# A minibinder against a Pseudomonas Rop family protein

The starting design was an 82-residue minibinder with two helices, and modelling could not place it on its target with any confidence. That target was a Rop family plasmid primer RNA-binding protein from Pseudomonas. All structures and binding effects here were computed, not measured, and may be mistaken.

Starting design: SNKAKINLLKMVLKLSKKLIKKLKSLINLLKREIKATGSKDDRRFEKLVKNFAKTFRNFMKTVRKMLKATQAAYAAEEAAAH

Target sequence: MLNAPQIKQQLQVMGDLIQDMANVLEDGADDAPLAFFEACEDLQLQVTQLMHATFLAVQQKPEPKL

Modelled complex:
């Protein structure tokens, strides 16, 4: 089975991070710039992991050994 | 199997389109804030989000290429089974 649940979860996390970034801008708290940069950094990490997971899922060779 | 890979790639594209819509909304929010305040921080934020959106669109382009290649492989399997 390809790792579809993990990839779906990563895309959902990215959507949540984008919503958090929007909320941070609208709240305007004193730490809003730091919170925005941290969320942006997390988002970039998530896309890197998503690229890797998708690449592996498509190019994976059959290797089922017990 | 190639069919399972096709289903995965289609799911990735469907969810990615929803994420692009959220990114566009965030960029529009940033543009409104920049217009209202002239903030240099908001300009930096907009640039970061736009650069990420470009990276993510390139990812989607790669997924579409993988989907086309996998669909071609599946079609070849079906033809060979005949």
């Amino acid at each position: 089975m390809l790792n579809a649940p993990q990839i779906k979860q990563q895309l959902q996390v990215m959507g949540d991070l984008i919503q958090d970034m929007a909320n941070v801008l609208e709240d305007g708290a004193d730490d809003a710039p730091l919170a925005f940069f941290e969320a942006c950094e997390d988002l970039q990490l998530q896309v890197t992991q998503l690229m890797h997971a998708t690449f592996l899922a498509v190019q994976q060779k059959p290797e089922p050994k017990l | 199997s190639n069919k399972a890979k096709i289903n995965l790639l289609k799911m990735v594209l469907k969810l990615s389109k929803k994420l692009i819509k959220k990114l566009k909304s965030l960029i529009n929010l940033l543009k409104r804030e920049i217009k209202a305040t002239g903030s240099k921080d908001d300009r930096r934020f907009e640039k970061l989000v736009k650069n990420f959106a470009k990276t993510f669109r390139n990812f989607m382009k790669t997924v579409r290429k993988m989907l086309k290649a996998t669909q071609a492989a599946y079609a070849a399997e079906e033809a060979a089974a005949h």

Each trial applied one or more mutations to the incumbent, the best design up to that point, and was judged against it. Mutations always refer to the binder.

## Nonpolar positions on the two helices

As a result of F59L, in trial 1, predicted affinity toward the target was lost. The mutation exchanged an aromatic ring on helix 2 for a smaller aliphatic side chain. Neither version had a reliable placement, so contacts could not explain the loss. The binder kept F59.

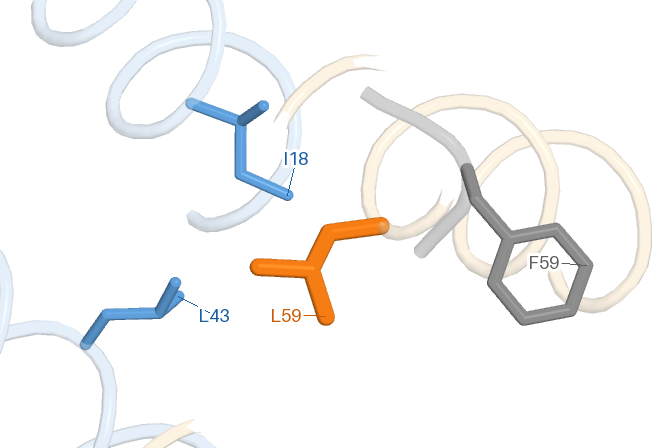
Close-up of F59L, with the old binder laid onto the new pose, the old side chain in gray, the new one in orange and target I18 and L43 in blue. Here and below, any dashes link polar atoms that lie close in one sampled model; a bond that most other predictions lack is treated as absent in the text.

In terms of predicted binding, M11Y in trial 2 was a step backward from the incumbent. A flexible methionine on helix 1 became a bulkier, stiffer tyrosine. The complex remained too uncertain to assign partners to either residue, and the mutation was dropped.

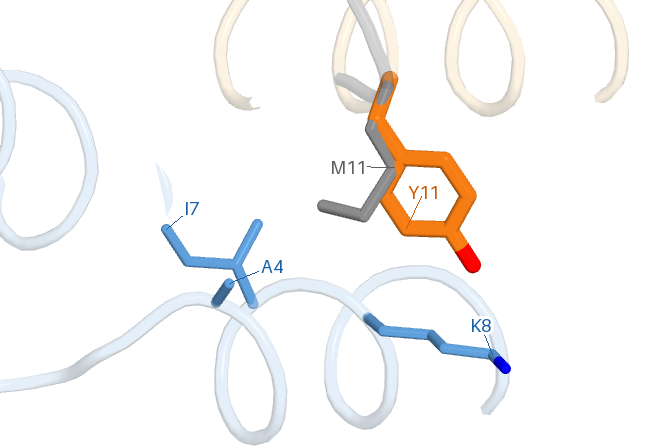
Close-up of M11Y with target A4, I7 and K8.

V12F, in trial 3, was predicted to make the binder inferior to the incumbent. It put a large ring in place of a small branched side chain on helix 1. Again there was no trustworthy arrangement from which to read a cause, and the starting design stayed.

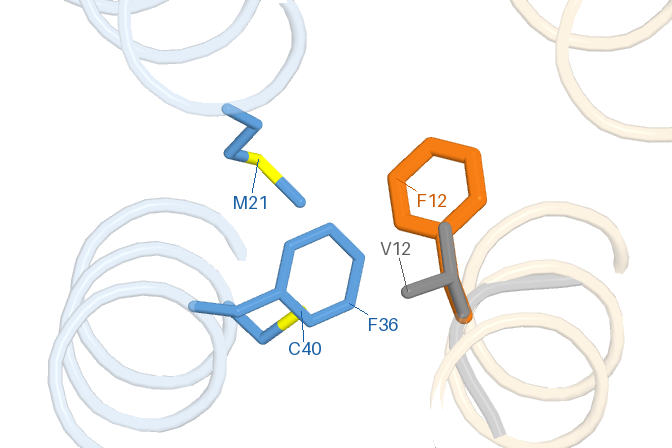
Close-up of V12F with target M21, F36 and C40, the old binder laid onto the new pose.

Trial 4 combined A4L, L8K and L30F, which left modelled binding about unchanged. Together they added nonpolar bulk at binder positions 4 and 30 and a positive charge at position 8, all on helix 1. The placement was still unresolved, and the individual effects could have been small or could have cancelled. None was carried forward.

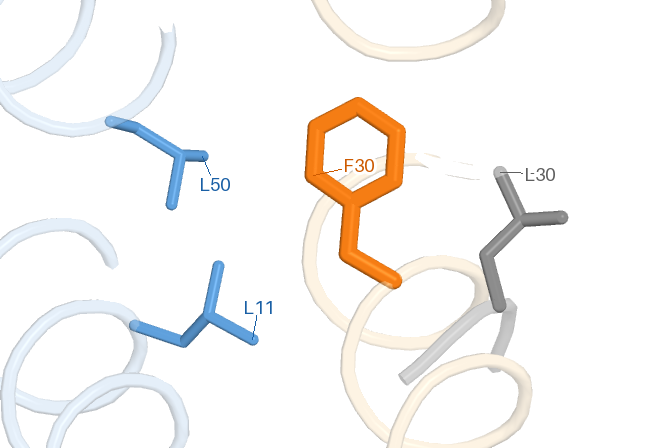
Close-up of L30F with target L11 and L50, the old binder laid onto the new pose.

## Along the face of helix 1

As a result of L15D, in trial 5, a large amount of predicted affinity was gained. With leucine at this helix 1 position the binder had no settled placement. With aspartate it had one, in which binder D15 formed a salt bridge with target K8 and rested against target L11.

Leucine cannot balance the charge of a lysine, whereas a carboxylate can. Nonpolar helical faces can often meet in several similar ways, so a plausible inference is that the charge pair helped select one alignment. The L15D variant became the incumbent.

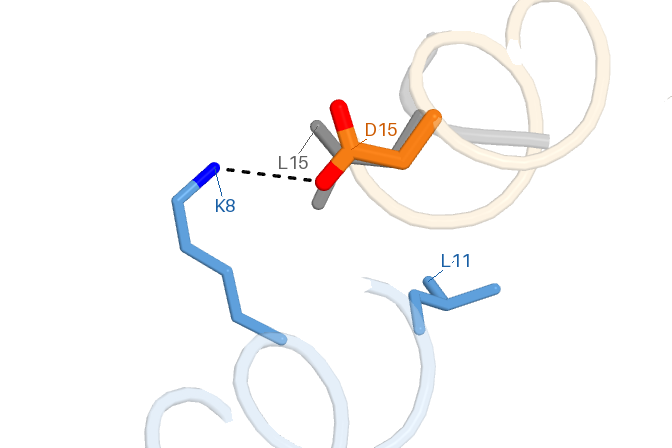
Close-up of L15D with target K8 and L11.

In trial 6, L26F was a step backward in computed binding. Binder L26 had lain against target M21, A22 and F36. The phenylalanine kept target M21 and A22 but traded F36 for I18.

Elsewhere, binder S39 gained a hydrogen bond to target D31, binder D42 gained one to the backbone of target A32, and binder L19 reached target I18. Meanwhile binder K5, K22 and F45 parted from target L2, I18 and P33, respectively. Such scattered changes suggested that the ring fitted only by shifting the binder. The leucine was retained.

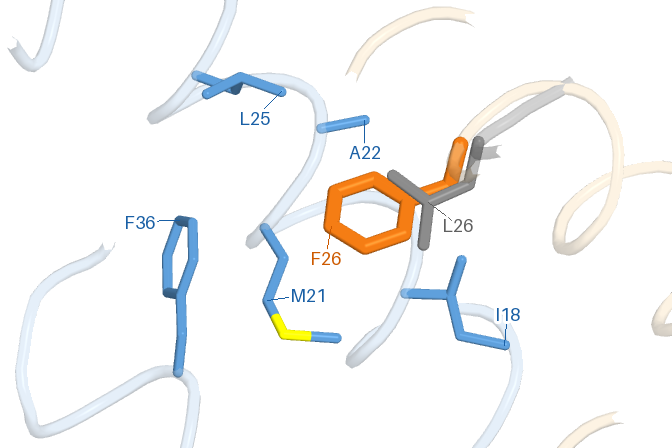
Close-up of L26F with target I18, M21, A22, L25 and F36.

L9F, in trial 7, was predicted to make the binder far inferior to the incumbent. Binder L9, early in helix 1, had leaned on target V58, and with phenylalanine there the complex could no longer be modelled confidently. The ring may have been too large for the site, although no dependable contacts were available to confirm this. The mutation was discarded.

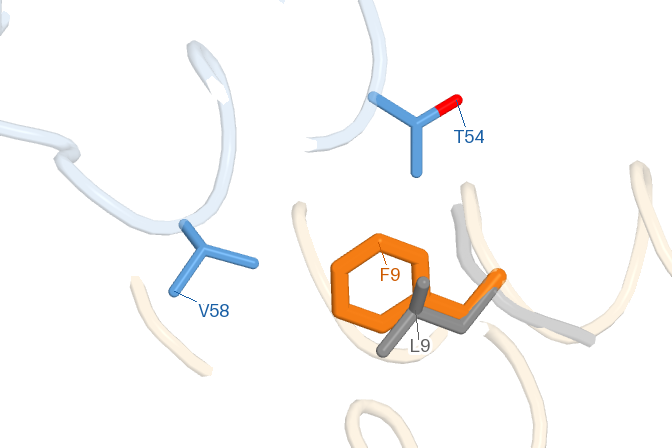
Close-up of L9F with target T54 and V58.

In trial 8, L8F weakened predicted binding. Binder L8 had touched target L2, A4 and I7. The ring held on to target A4 and I7, left L2 and extended to A57 and V58. Binder L19 gained target I18 and binder F56 gained target L11, while binder D15 lost its packing against that same L11. Disturbance around the aspartate might have outweighed the ring's wider reach, but the contacts gave no clear explanation. The incumbent still carried only L15D.

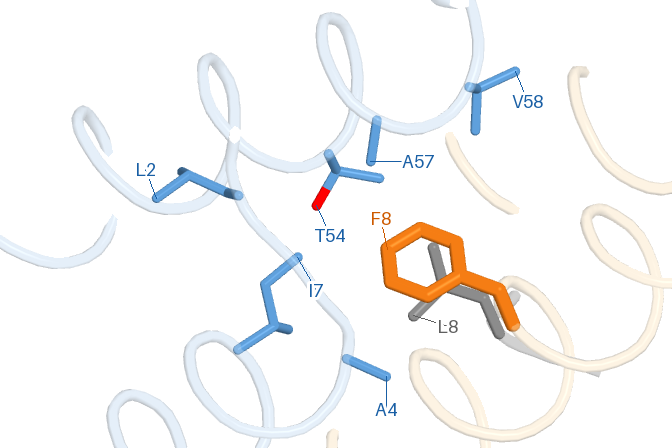
Close-up of L8F with target L2, A4, I7, T54, A57 and V58.

## The target surface from L25 to V47

With L48M, in trial 9, predicted affinity was gained. At this helix 2 position, leucine and methionine both sat against target F37 and C40. The differences appeared farther away, where binder L19 met target I18 and binder F59 met target T54. Methionine is unbranched and more flexible, and it may have let the helices settle more closely while covering the same patch. L48M was carried forward.

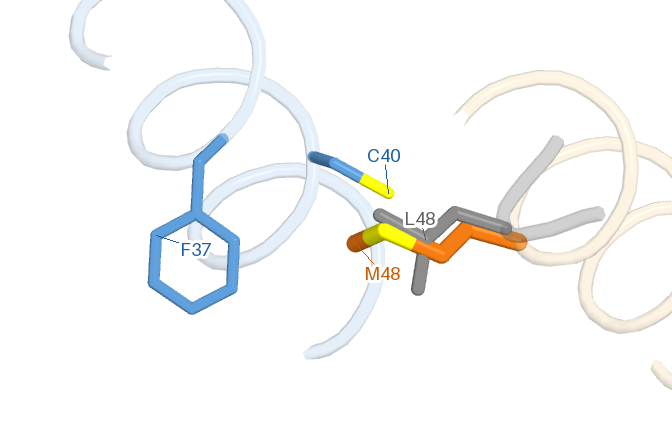
Close-up of L48M with target F37 and C40.

In terms of modelled binding, L30V in trial 10 fell behind the incumbent. Binder L30, late in helix 1, had pressed against target L25, whereas valine only grazed target L25 and F36. Binder L19 also lost target I18, and binder L26 lost target F36. Valine is a carbon shorter and probably could not reach far enough to support this nonpolar cluster. The binder kept L30.

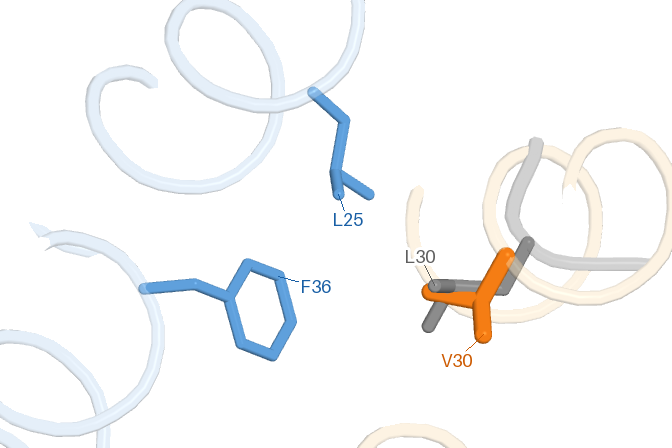
Close-up of L30V with target L25 and F36.

F52I, in trial 11, was predicted to make the binder superior to the incumbent. The phenylalanine on helix 2 had covered target L43, Q44 and V47, and the isoleucine shifted to target C40, L43 and Q44. New packing also joined binder L30 to target F36, binder F45 to target F37 and binder F56 to target L50. The ring had perhaps propped the surfaces apart, so that a smaller hydrophobic residue let others close in. F52I joined L15D and L48M in the incumbent.

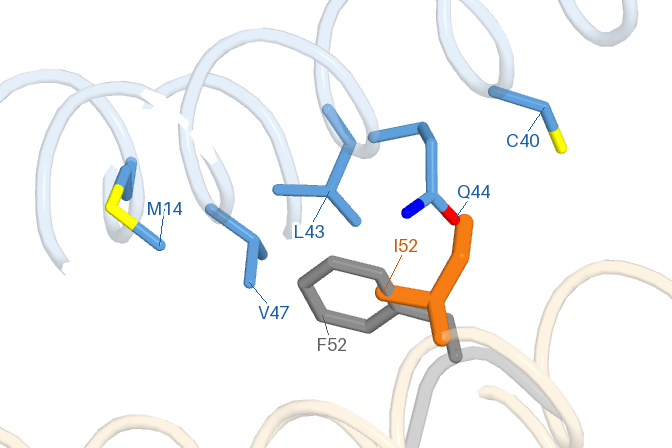
Close-up of F52I with target M14, C40, L43, Q44 and V47.

## The target's chain ends and aromatic patches

As a result of K5I, in trial 12, predicted affinity was neither clearly gained nor lost. Binder K5, near the start of helix 1, had lain against target L2 and V58 and made a hydrogen bond to the backbone of that valine. Isoleucine kept the packing without the hydrogen bond, and binder L19 picked up target L11. The bond may have been worth little, or nonpolar contact may have compensated for it. The lysine stayed.

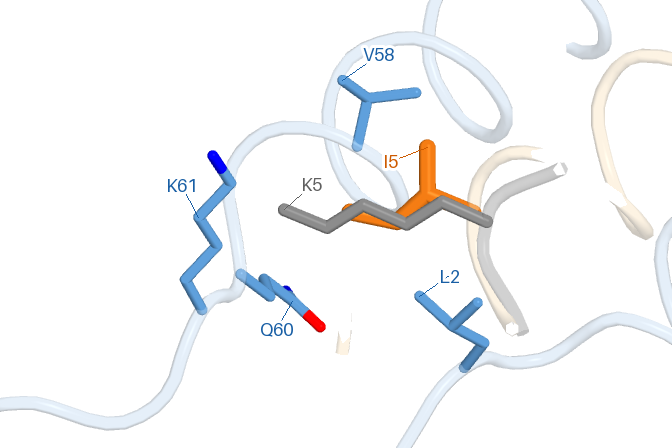
Close-up of K5I with target L2, V58, Q60 and K61.

Trial 13 brought together K5G, L26I and M48L, and the set was a step backward in predicted binding. Binder G5 had no lasting contact, giving up the lysine's hold on target L2 and V58. Binder I26 kept the leucine's partners, target I18, M21, A22 and F36. Binder L48 retained target F37 but lost C40. In addition, binder L29, I52 and F59 separated from target A22, Q44 and F55, respectively.

M48L reversed the favorable mutation of trial 9 and so plausibly contributed, but the shares of the other two could not be determined. All three were dropped.

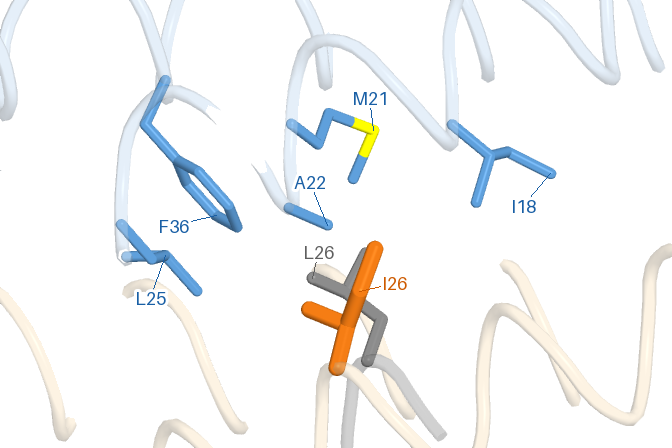
Close-up of L26I with target I18, M21, A22, L25 and F36.

L9I, F45I and F56L, in trial 14, were predicted to leave the binder far inferior to the incumbent. Binder position 9 still touched target V58. On helix 2, binder F45 had spanned target P33, F36 and F37, and isoleucine no longer reached the proline. Binder F56 had met target M14, V47 and L50, whereas leucine only brushed the last of these.

Binder L26 and L30 also lost target F36, and binder L29 lost target L25. New hydrogen bonds ran from binder K5 to the backbone of target Q60 and from binder K22 to target Q19, and binder D41 met target F37. These apparently did not make up for the thinner nonpolar packing. No single mutation could be blamed, and none was kept.

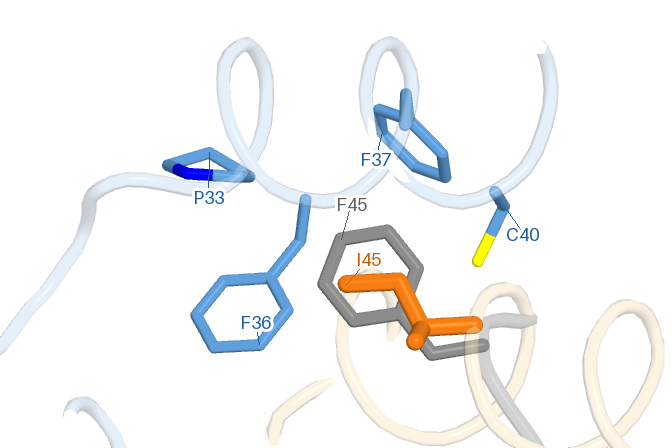
Close-up of F45I with target P33, F36, F37 and C40.

In trial 15, I52V, F59W and M66F, all on helix 2, greatly weakened computed binding. Binder V52 kept target L43 and Q44 but fell short of C40. Binder F59 had lain across target L50, M51, T54 and F55, while the larger tryptophan met only M51 and T54. Binder F66 had the same partners as the methionine, target F55 and V58. Binder L30 lost target F36, and binder T62 lost target F55.

All three replacements were hydrophobic, which pointed to a poorer match of shape, though the trial did not isolate where. The incumbent was unchanged.

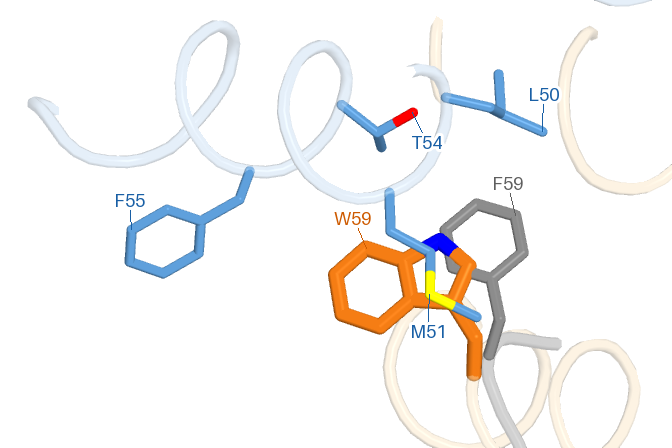
Close-up of F59W with target L50, M51, T54 and F55.

## Near the binder's turn and along the middle of its helices

As a result of E33I, D41I and F56I, in trial 16, predicted affinity was gained. The first two mutations flanked the turn between the helices. Binder E33 had made no persistent contact, and I33 settled on target L25. Binder D41 had only skimmed target P33, and I41 packed against it. At binder position 56, isoleucine kept target V47 but gave up M14 and L50. Elsewhere, binder K5 gained a hydrogen bond to the backbone of target Q60, and binder I52 lost target C40.

Leucine and proline side chains offer a carboxylate no partner, so isoleucines plausibly suited this edge of the target better. The gain belonged to the set, however, and F56I could have helped or merely been tolerated. All three were carried forward.

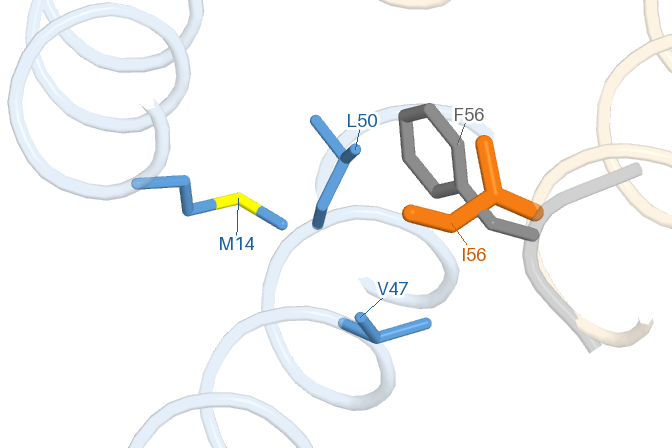
Close-up of F56I with target M14, V47 and L50.

In terms of predicted binding, S16L in trial 17 was about level with the incumbent. Binder S16, on helix 1, had made glancing contact with target L11 and L50. Leucine rested more fully on target L11, with no changes elsewhere. The extra nonpolar surface seemed to bring little net benefit, and the serine stayed.

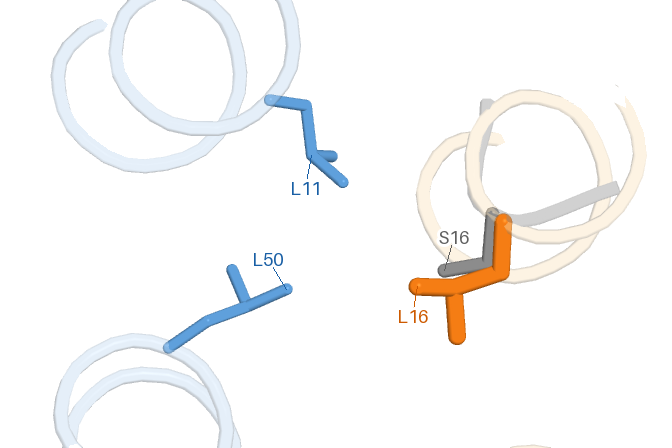
Close-up of S16L with target L11 and L50.

K22G, L26F and V49A, in trial 18, were predicted to make the binder far inferior to the incumbent. Binder K22 had stretched over target G15 and I18, while glycine scarcely reached I18. Binder F26 kept target M21 and A22 but exchanged F36 for L25. On helix 2, binder V49 had also touched target F36, and alanine found no stable partner. Binder M11 gained target I7, and binder L29 lost target A22.

L26F had been unfavorable alone in trial 6, where it likewise lost target F36. Further uncovering of that ring, along with a glycine that could loosen helix 1, may have deepened the loss. The set was rejected.

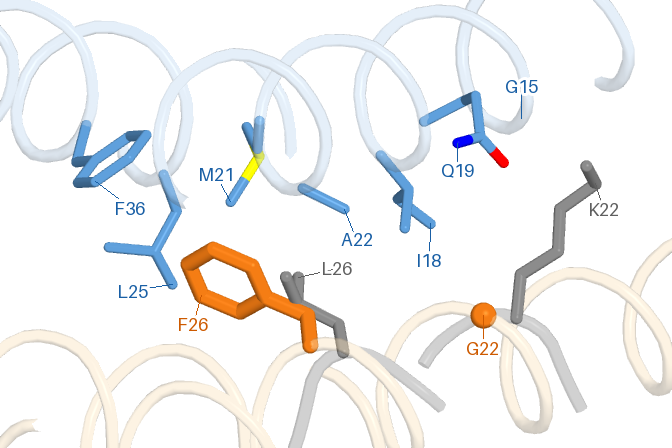
Close-up of L26F and K22G with target G15, I18, Q19, M21, A22, L25 and F36.

## The whole interface

The best design overall came from trial 16 and carried L15D, E33I, D41I, L48M, F52I and F56I. Its predicted binding was far better than that of the starting design, and its interface was modelled with confidence.

Final design: SNKAKINLLKMVLKDSKKLIKKLKSLINLLKRIIKATGSKIDRRFEKMVKNIAKTIRNFMKTVRKMLKATQAAYAAEEAAAH

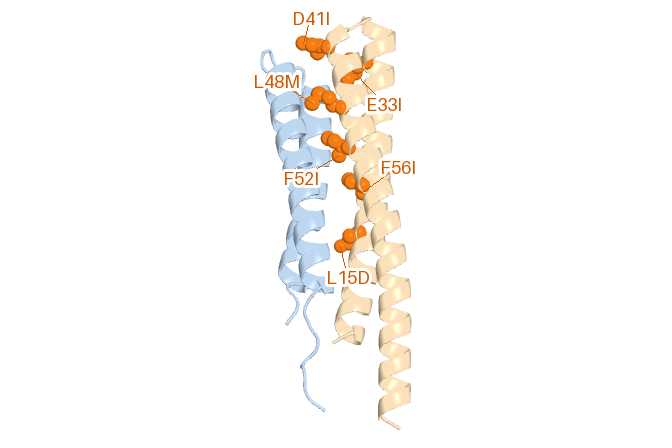
The whole final complex, with the target in pale blue, the binder in pale orange and the side chains that differ from the start as orange spheres.

## What the target wants from a binder

The predictions favored a long nonpolar face on two helices, together with an aspartate at binder position 15 opposite target K8. That was the only single mutation to bring a large gain. On helix 1 they favored leucine at position 8 against target A4 and I7, at 9 against target V58, at 26 against target M21, A22 and F36, and at 30 against target L25 and F36. Binder L19, K22, L23 and L29 filled out this face along the target stretch from M14 to E26.

On helix 2 they favored a flexible methionine at 48 against target F37 and C40, and a compact isoleucine at 52 against target L43 and Q44. The best design also kept binder F45 and V49 around target F36, and binder F59, T62 and M66 around target F55. Isoleucines at binder positions 33, 41 and 56, facing target L25, P33 and V47, were supported only as a group.

The predictions argued against aromatic rings at binder positions 8, 9 and 26, and against shortening position 30 to valine. Rings at 11 and 12 and leucine at 59 also fared worse, though only in designs without a reliable placement. Combinations that reduced the packing on target F36 or F55 did poorly, and added hydrophobicity at binder positions 5 and 16 made no clear difference. Overall, the models favored side chains matched to each site in size and charge over added bulk.